Engineer: The target is the pyrroloquinoline quinone biosynthesis peptide chaperone PqqD from a Nitrospirota bacterium.

Target sequence: MDKDRCFIRDSSVSYRIIDDELIIIDPYRHKLLKLNDTGRAIWELLNGRHSVAQIIDILKEEFDTERETIEKDVCKFINSLNKREIIR

Starting nanobody, numbered sequentially: QVQLVESGGGLVQAEGSLRLSCLVSGDNFDDLILGWYRQAPGKQREFVARIYADGYKFYADSVRGRFTISKDNSKKTLYLQMGSLQPEDTAVYYCRLADYPPYWGQGTQVTVSS

Predicted complex (target, then binder):
């Protein structure tokens, strides 16, 4: 994954926040994607102003977890959203 | 250009409460991602809490349930309400812009006596 790339949430994709949980609604697949705390933090940073590398750096400050684990989880999550065209 | 000025630190007894403030200068306060960090003597600086632009809040496990982060967009001020304070909460507390480092305030000392 190109870690210098910045992604932005696609404005056509609907989401809802229920009990502090963010749920992404994909009308083409009729599926709901429920985000945990890590996914929600990544989602909040997908605003076109943060590269993947910067997102990893920011999350490393929040989570007491090995950097390699954070990097893997961030890249896997962002790649999944990109393949689903939820971000661009 | 963003400037961060912390205030509200001081000496407080254990089990007490204290509210920290961080005045944020600059445009676009509503869009900023802001946080609180702290550094105890002889320790590395550690994350305390973060508030995202839409109001989503995230806390370190050590303070969850005791501290509340908030902001007032009209006053361009970030807050940390600290309750049930313990001596291990003694530290210099820093306000931070979570966009790109290293933009930190000067810090405010919080000392919790037993």
């Amino acid at each position: 994954m190109d870690k210098d790339r910045c992604f932005i949430r696609d404005s056509s994709v609907s989401y809802r926040i229920i009990d502090d949980e963010l749920i992404i609604i994909d009308p083409y697949r009729h599926k709901l994607l429920k985000l945990n705390d890590t996914g929600r933090a990544i989602w909040e940073l997908l605003n076109g102003r943060h590269s993947v590398a910067q997102i990893i750096d920011i999350l490393k400050e929040e989570f007491d977890t090995e950097r390699e684990t954070i990097e893997k989880d961030v890249c896997k999550f962002i790649n999944s959203l990109n393949k689903r065209e939820i971000i661009r | 250009q963003v400037q961060l000025v912390e205030s509200g630190g001081g000496l407080v007894q254990a089990e007490g409460s204290l509210r920290l403030s961080c005045l944020v200068s600059g445009d676009n306060f509503d869009d900023l991602i802001l946080g609180w960090y702290r550094q105890a003597p002889g320790k590395q600086r550690e994350f305390v809490a973060r508030i995202y632009a839409d109001g989503y809040k995230f806390y370190a496990d050590s303070v969850r349930g005791r501290f509340t982060i908030s902001k007032d967009n009209s006053k361009k001020t970030l807050y940390l309400q600290m309750g049930s304070l313990q001596p291990e909460d003694t530290a210099v507390y820093y306000c931070r812009l979570a966009d790109y480092p290293p933009y930190w305030g000067q810090g405010t000392q919080v000392t919790v006596s037993s």

Analyst: All structures and binding effects here are predicted by computation, not measured.

Engineer: What happens on changing the binder's tyrosine 56 to leucine and alanine 98 to tyrosine?

Analyst: The pair is predicted to impair binding. Tyr56, in CDR2, hydrogen-bonds to target Asp37 and rests against Arg40, while Ala98, in CDR3, grazes target Ile58. Leucine cannot make that bond and tyrosine adds bulk, but the variant has no reliable pose to show which matters.

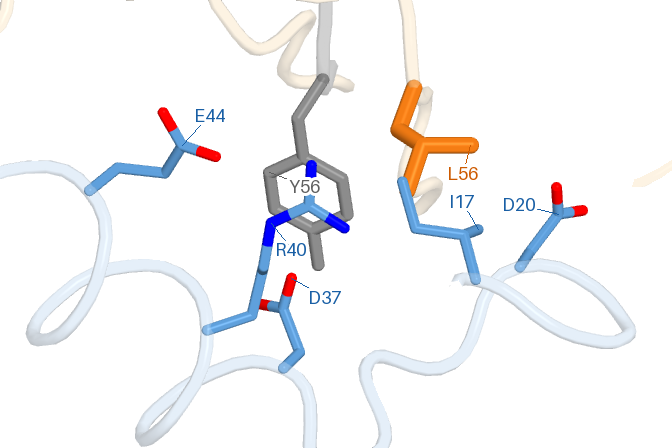
Tyrosine 56 to leucine near target Asp37 and Arg40, with old side chains gray, new ones orange and target residues blue. In every panel, a dashed line is a polar contact in that particular model; the text goes by what most predictions agree on, which may be fewer bonds.

Engineer: And tyrosine 52 to asparagine with aspartate 99 to glutamine?

Analyst: This is a poorer predicted binder, with an uncertain placement. Tyr52 covers target Ala41, Glu44 and Leu45, and Asp99 pairs with target Arg49. Losing either the ring or the charge could be responsible.

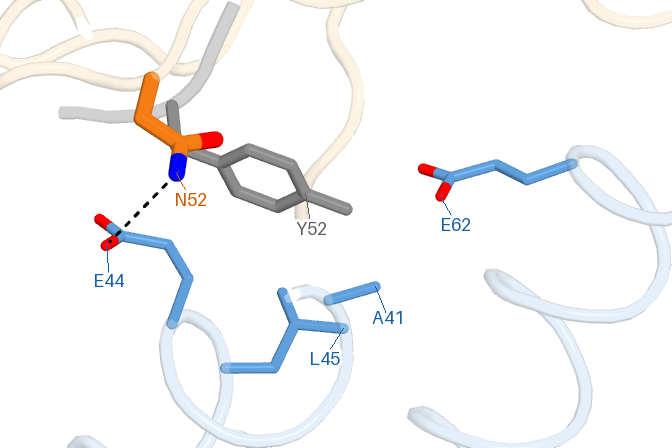
Tyrosine 52 to asparagine near target Ala41, Glu44, Leu45 and Glu62.

Engineer: What about tyrosine 56 to glutamine alone?

Analyst: It is predicted to improve binding greatly, and becomes the working design. Gln56 hydrogen-bonds to the backbone of target Asp37 and lies against Asp37 and Arg40. Binder Ile33 gains contact with target Glu44 and Leu45, though binder Arg96 loses its salt bridge to target Glu61. The slimmer polar side chain may let the binder sit better on this helix.

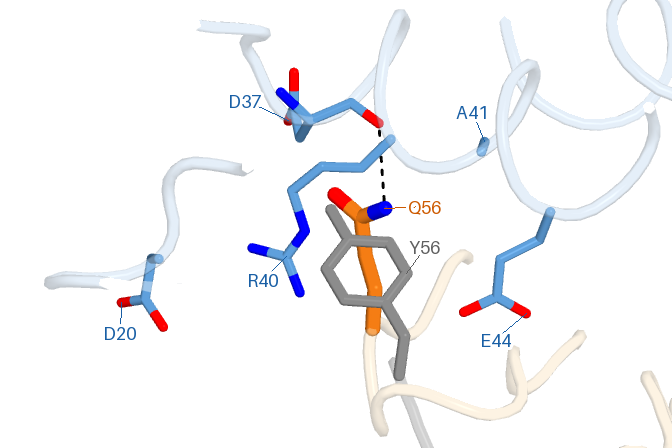
Tyrosine 56 to glutamine near target Asp37, Arg40 and Ala41.

Engineer: Next come alanine 53 to proline, aspartate 54 to serine and tyrosine 100 to arginine.

Analyst: By the model, that variant is less likely to bind. Pro53 cannot donate alanine's backbone hydrogen bond to target Glu44. Ser54 swaps a salt bridge with target Arg40 for hydrogen bonds to Arg40 and Glu44. Arg100 gives up tyrosine's packing on target His50 but bonds to Gln54 and the Arg49 backbone. No single culprit stands out.

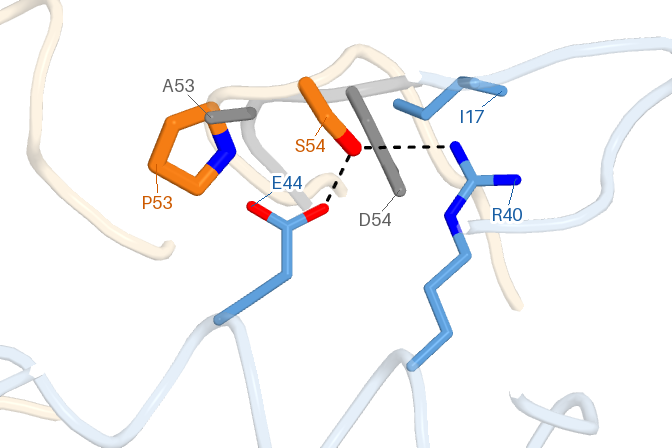
Aspartate 54 to serine and alanine 53 to proline near target Ile17, Arg40 and Glu44.

Engineer: And aspartate 54 to serine by itself?

Analyst: Predicted binding is about level, so the working design stands. Asp54 attracts target Arg40 but sits near the like-charged Glu44. Neutral serine hydrogen-bonds to both, so the lost attraction and relieved repulsion may cancel.

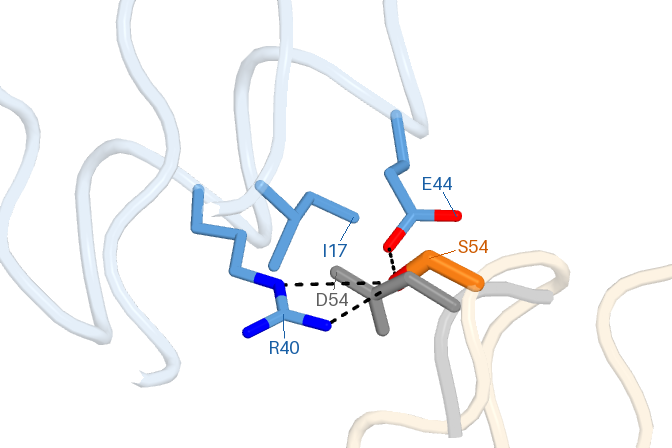
Aspartate 54 to serine near target Ile17, Arg40 and Glu44.

Engineer: Suppose the step combines alanine 53 to proline, aspartate 54 to serine and alanine 98 to glutamate.

Analyst: That gives a better predicted binder, and all three carry forward. Glu98 keeps alanine's backbone bond to target His50 and packs against Ile58, despite the like charge of nearby Glu61. Ser54 touches target Ile17 and bonds to Arg40 and Glu44, while Pro53 only brushes Glu44. The added packing may help, but Glu98 is not tested alone.

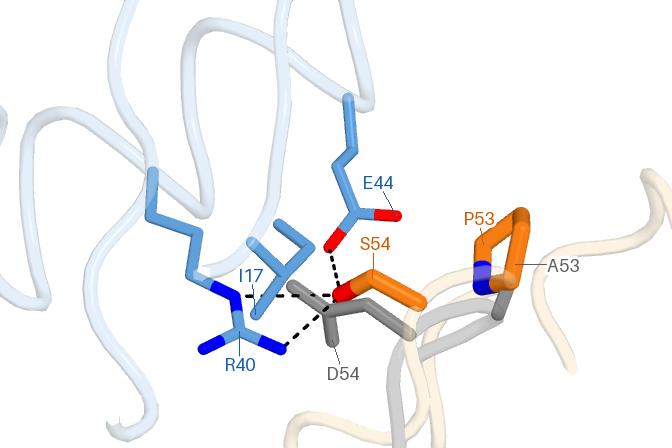
Aspartate 54 to serine and alanine 53 to proline beside target Ile17, Arg40 and Glu44.

Engineer: What of tyrosine 52 to arginine and tyrosine 100 to arginine?

Analyst: Together they are predicted to improve binding, and both join the working design. Arg52 still lies across target Ala41, Glu44 and Leu45, turns tyrosine's hydrogen bond with Glu62 into a salt bridge, and bonds to the Ala41 backbone. A long, positive side chain seems suited to this partly nonpolar, acid-rimmed patch. Position 100 extends its contact from target Gln54 to Cys6, Arg49 and His50, so either change may contribute.

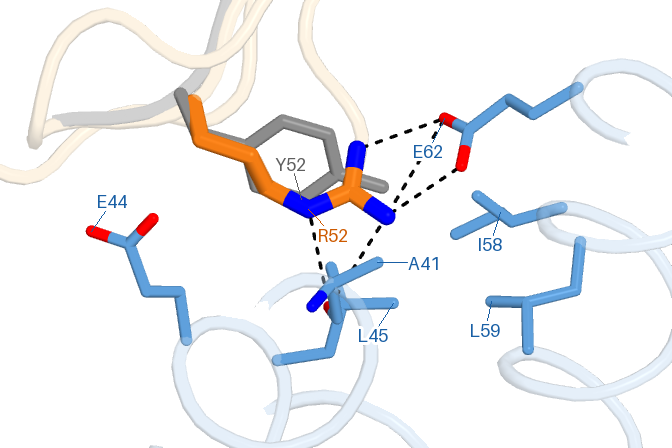
Tyrosine 52 to arginine near target Ala41, Glu44, Leu45 and Glu62.

Engineer: Now take serine 54 to arginine, glutamine 56 to histidine and phenylalanine 58 to histidine.

Analyst: The model makes this far less likely to bind. The binder shifts, and none of the three holds a lasting contact. Gone are the Ser54 and Gln56 hydrogen bonds and the packing of Phe58 against target Ala41, Glu62 and Phe63.

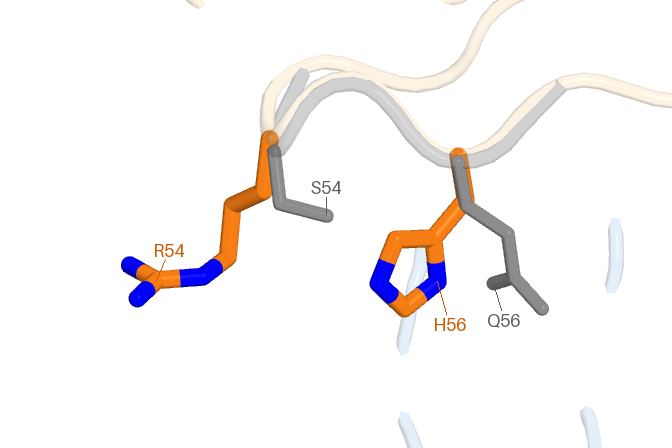
Serine 54 to arginine and glutamine 56 to histidine, with the old binder overlaid on the new pose and no target residue close enough to draw.

Engineer: How about glycine 55 to leucine with arginine 100 to serine?

Analyst: Predicted binding hardly moves, and neither is kept. Leu55 just skims target Arg40, where glycine had no stable contact. Ser100 replaces arginine's broad packing with hydrogen bonds to target Gln54 and the Arg49 backbone, suggesting some latitude there.

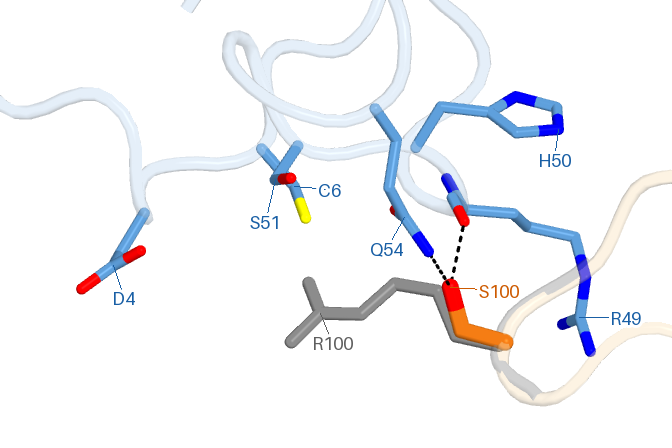
Arginine 100 to serine near target Cys6, Arg49, His50 and Gln54.

Engineer: And isoleucine 33 to leucine with glycine 55 to leucine?

Analyst: This is a much poorer predicted binder. Ile33, in CDR1, packs against target Leu45, whereas Leu33 only grazes it and Leu55 makes no lasting contact. Binder Ser54 and Gln56 each lose a hydrogen bond. Since Leu55 is tolerated in the previous step, the different branching at 33 is the likelier cause.

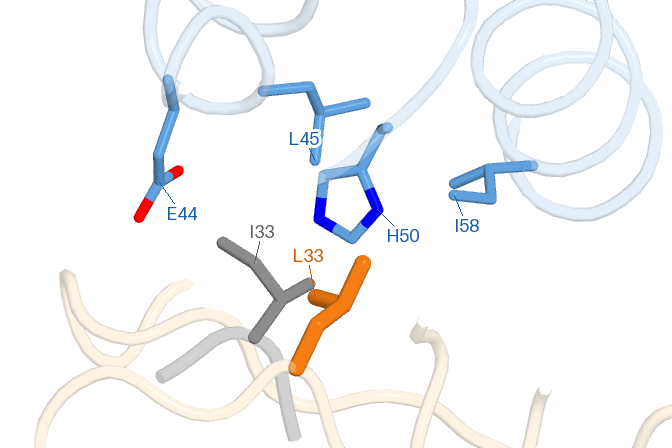
Isoleucine 33 to leucine near target Leu45, His50 and Ile58.

Engineer: What does arginine 52 to serine do?

Analyst: It is predicted to impair binding severely, leaving no dependable pose. Serine is uncharged and probably too short to cover target Ala41, Glu44 and Leu45 or reach Glu62.

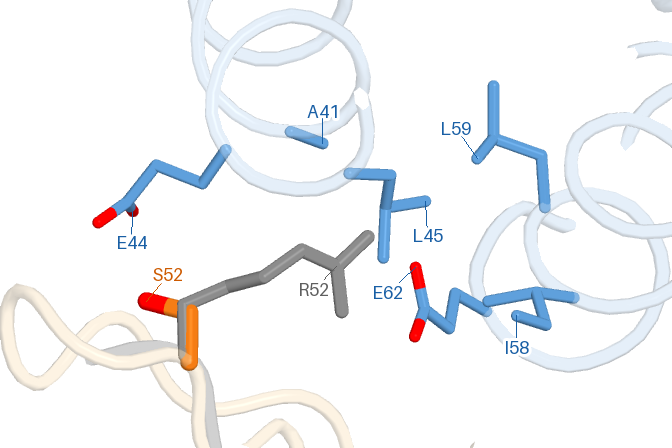
Arginine 52 to serine, overlaid on the earlier pose, near target Ala41, Glu44, Leu45 and Glu62.

Engineer: And serine 54 to aspartate?

Analyst: Binding becomes far less likely, by the model. Aspartate regains the salt bridge with target Arg40 but again faces Glu44's negative charge, and binder Gln56 loses its backbone bonds to target Asp37 and Ala41. The reverse change was neutral earlier, so the preference apparently depends on the surrounding binder residues.

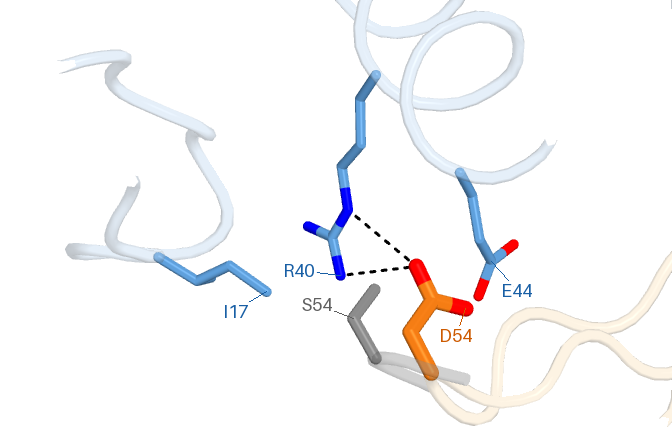
Serine 54 to aspartate near target Ile17, Arg40 and Glu44.

Engineer: Consider isoleucine 33 to proline, arginine 50 to histidine and arginine 52 to glutamate.

Analyst: The result is a far poorer predicted binder that finds no convincing pose. Arg50 normally pairs with target Glu61 and Glu62, and Arg52 with Glu62. Removing both positive charges and adding a negative one plausibly causes repulsion, and proline may also disturb position 33's fit against target Leu45.

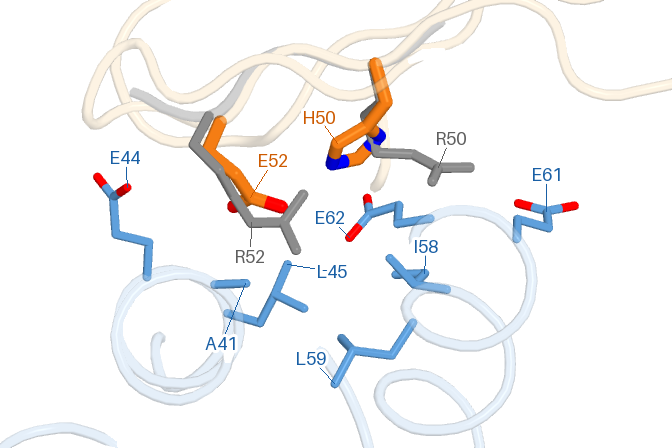
Arginine 52 to glutamate and arginine 50 to histidine, overlaid on the earlier pose, near target Glu44, Glu61 and Glu62.

Engineer: What about proline 53 to tyrosine?

Analyst: That change is predicted to impair binding. Tyr53 keeps proline's packing on target Glu44 and adds hydrogen bonds to Arg9, Tyr15 and Glu44, so the contacts do not explain the decline. Proline's rigidity may help shape the loop.

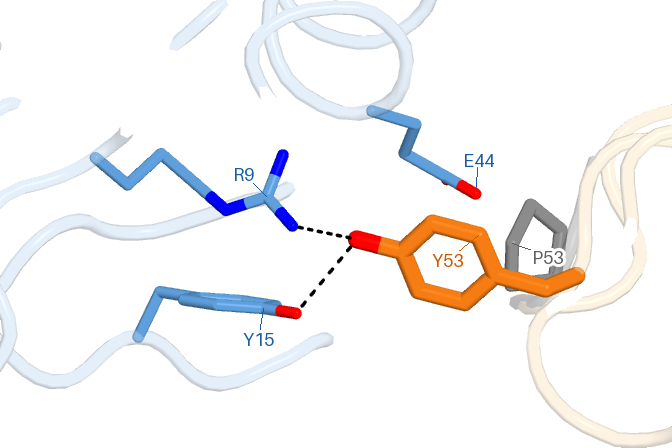
Proline 53 to tyrosine near target Arg9, Tyr15 and Glu44.

Engineer: And arginine 50 to asparagine with arginine 52 to lysine?

Analyst: By the model, this is much less likely to bind, and its placement is unresolved. Asparagine cannot form Arg50's salt bridges with target Glu61 and Glu62. Lysine keeps the charge at 52 but offers fewer hydrogen-bonding options. Their effects cannot be separated.

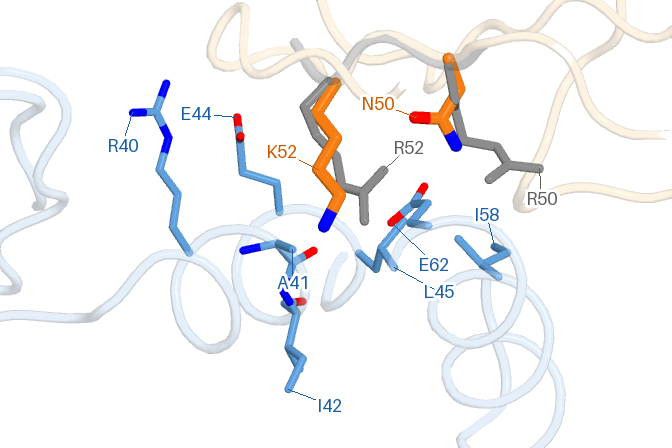
Arginine 52 to lysine and arginine 50 to asparagine, overlaid on the earlier pose, near target Glu44, Ile58 and Glu62.

Engineer: Suppose we change arginine 52, glutamine 56 and arginine 100 each to tyrosine.

Analyst: Restoring those starting residues is predicted to impair binding sharply. Tyr52 offers target Glu62 a hydrogen bond in place of a salt bridge, Tyr56 lacks the backbone bonds to target Asp37 and Ala41, and Tyr100 packs only against target Gln54. This agrees with the earlier steps that replaced them.

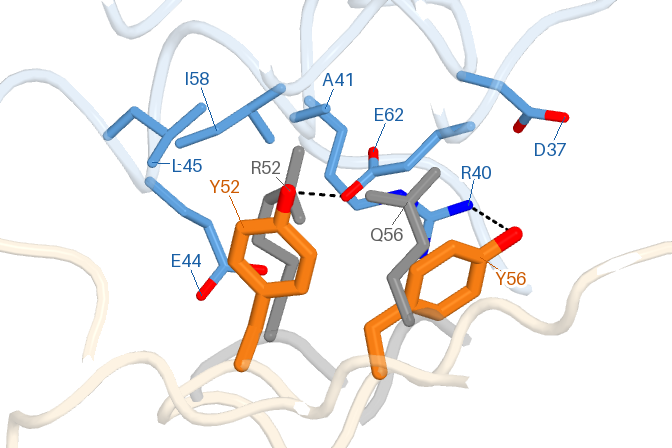
Arginine 52 to tyrosine and glutamine 56 to tyrosine near target Asp37, Arg40, Ala41 and Glu62.

Engineer: And serine 54 to tryptophan with glutamine 56 to tryptophan?

Analyst: They make a much poorer predicted binder. Trp54 reaches target Tyr15, Leu22 and Trp43, and Trp56 lies against Asp37, Arg40 and Ala41, but the side-chain hydrogen bonds at both positions vanish. Bulk seems a poor substitute for polar pairing here.

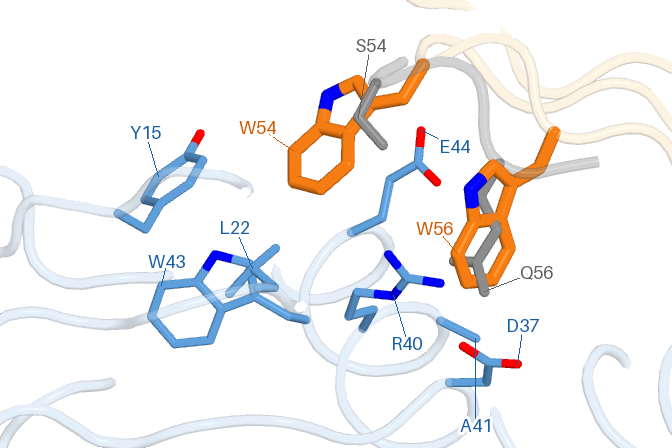
Serine 54 to tryptophan and glutamine 56 to tryptophan near target Tyr15, Asp37, Arg40 and Trp43.

Engineer: Which design is best overall?

Analyst: The working design with Arg52, Pro53, Ser54, Gln56, Glu98 and Arg100. It is a far better predicted binder than the start, with a confidently modelled interface.

Final sequence: QVQLVESGGGLVQAEGSLRLSCLVSGDNFDDLILGWYRQAPGKQREFVARIRPSGQKFYADSVRGRFTISKDNSKKTLYLQMGSLQPEDTAVYYCRLEDRPPYWGQGTQVTVSS

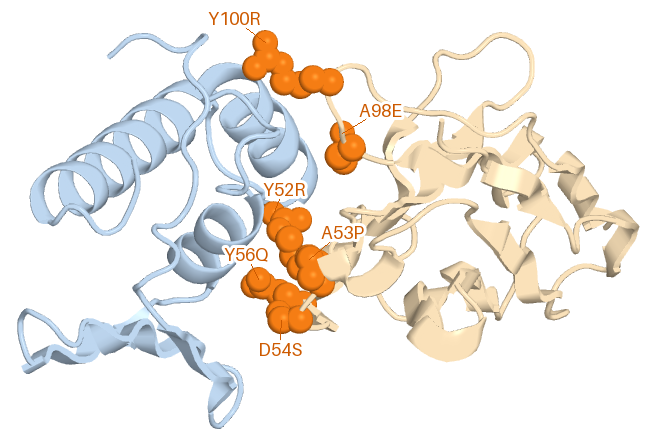
The whole final complex, with the target pale blue, the binder pale orange and side chains that differ from the start as orange spheres.

Engineer: So what does this target want from a binder?

Analyst: The predictions favor a CDR2 that matches the target's helical face. Binder Arg50 and Arg52 supply positive charge for target Glu61 and Glu62, with Arg52 long enough to cover Ala41 and Leu45. Compact polar Ser54 and Gln56 hydrogen-bond along the target stretch from Asp37 to Glu44, and proline is preferred to tyrosine at 53.

Binder Ile33 and Phe58 provide nonpolar packing, while framework Tyr37 and Phe47 meet target Glu61. In CDR3, Glu98 rests on target Ile58 and Asp99 pairs with target Arg49, while position 100 appears more forgiving.

The predictions argue against short or acidic residues at 52, losing the charge at 50, aspartate at 54 in the final loop, and large rings at 54 and 56, though several of these lessons rest on combined changes.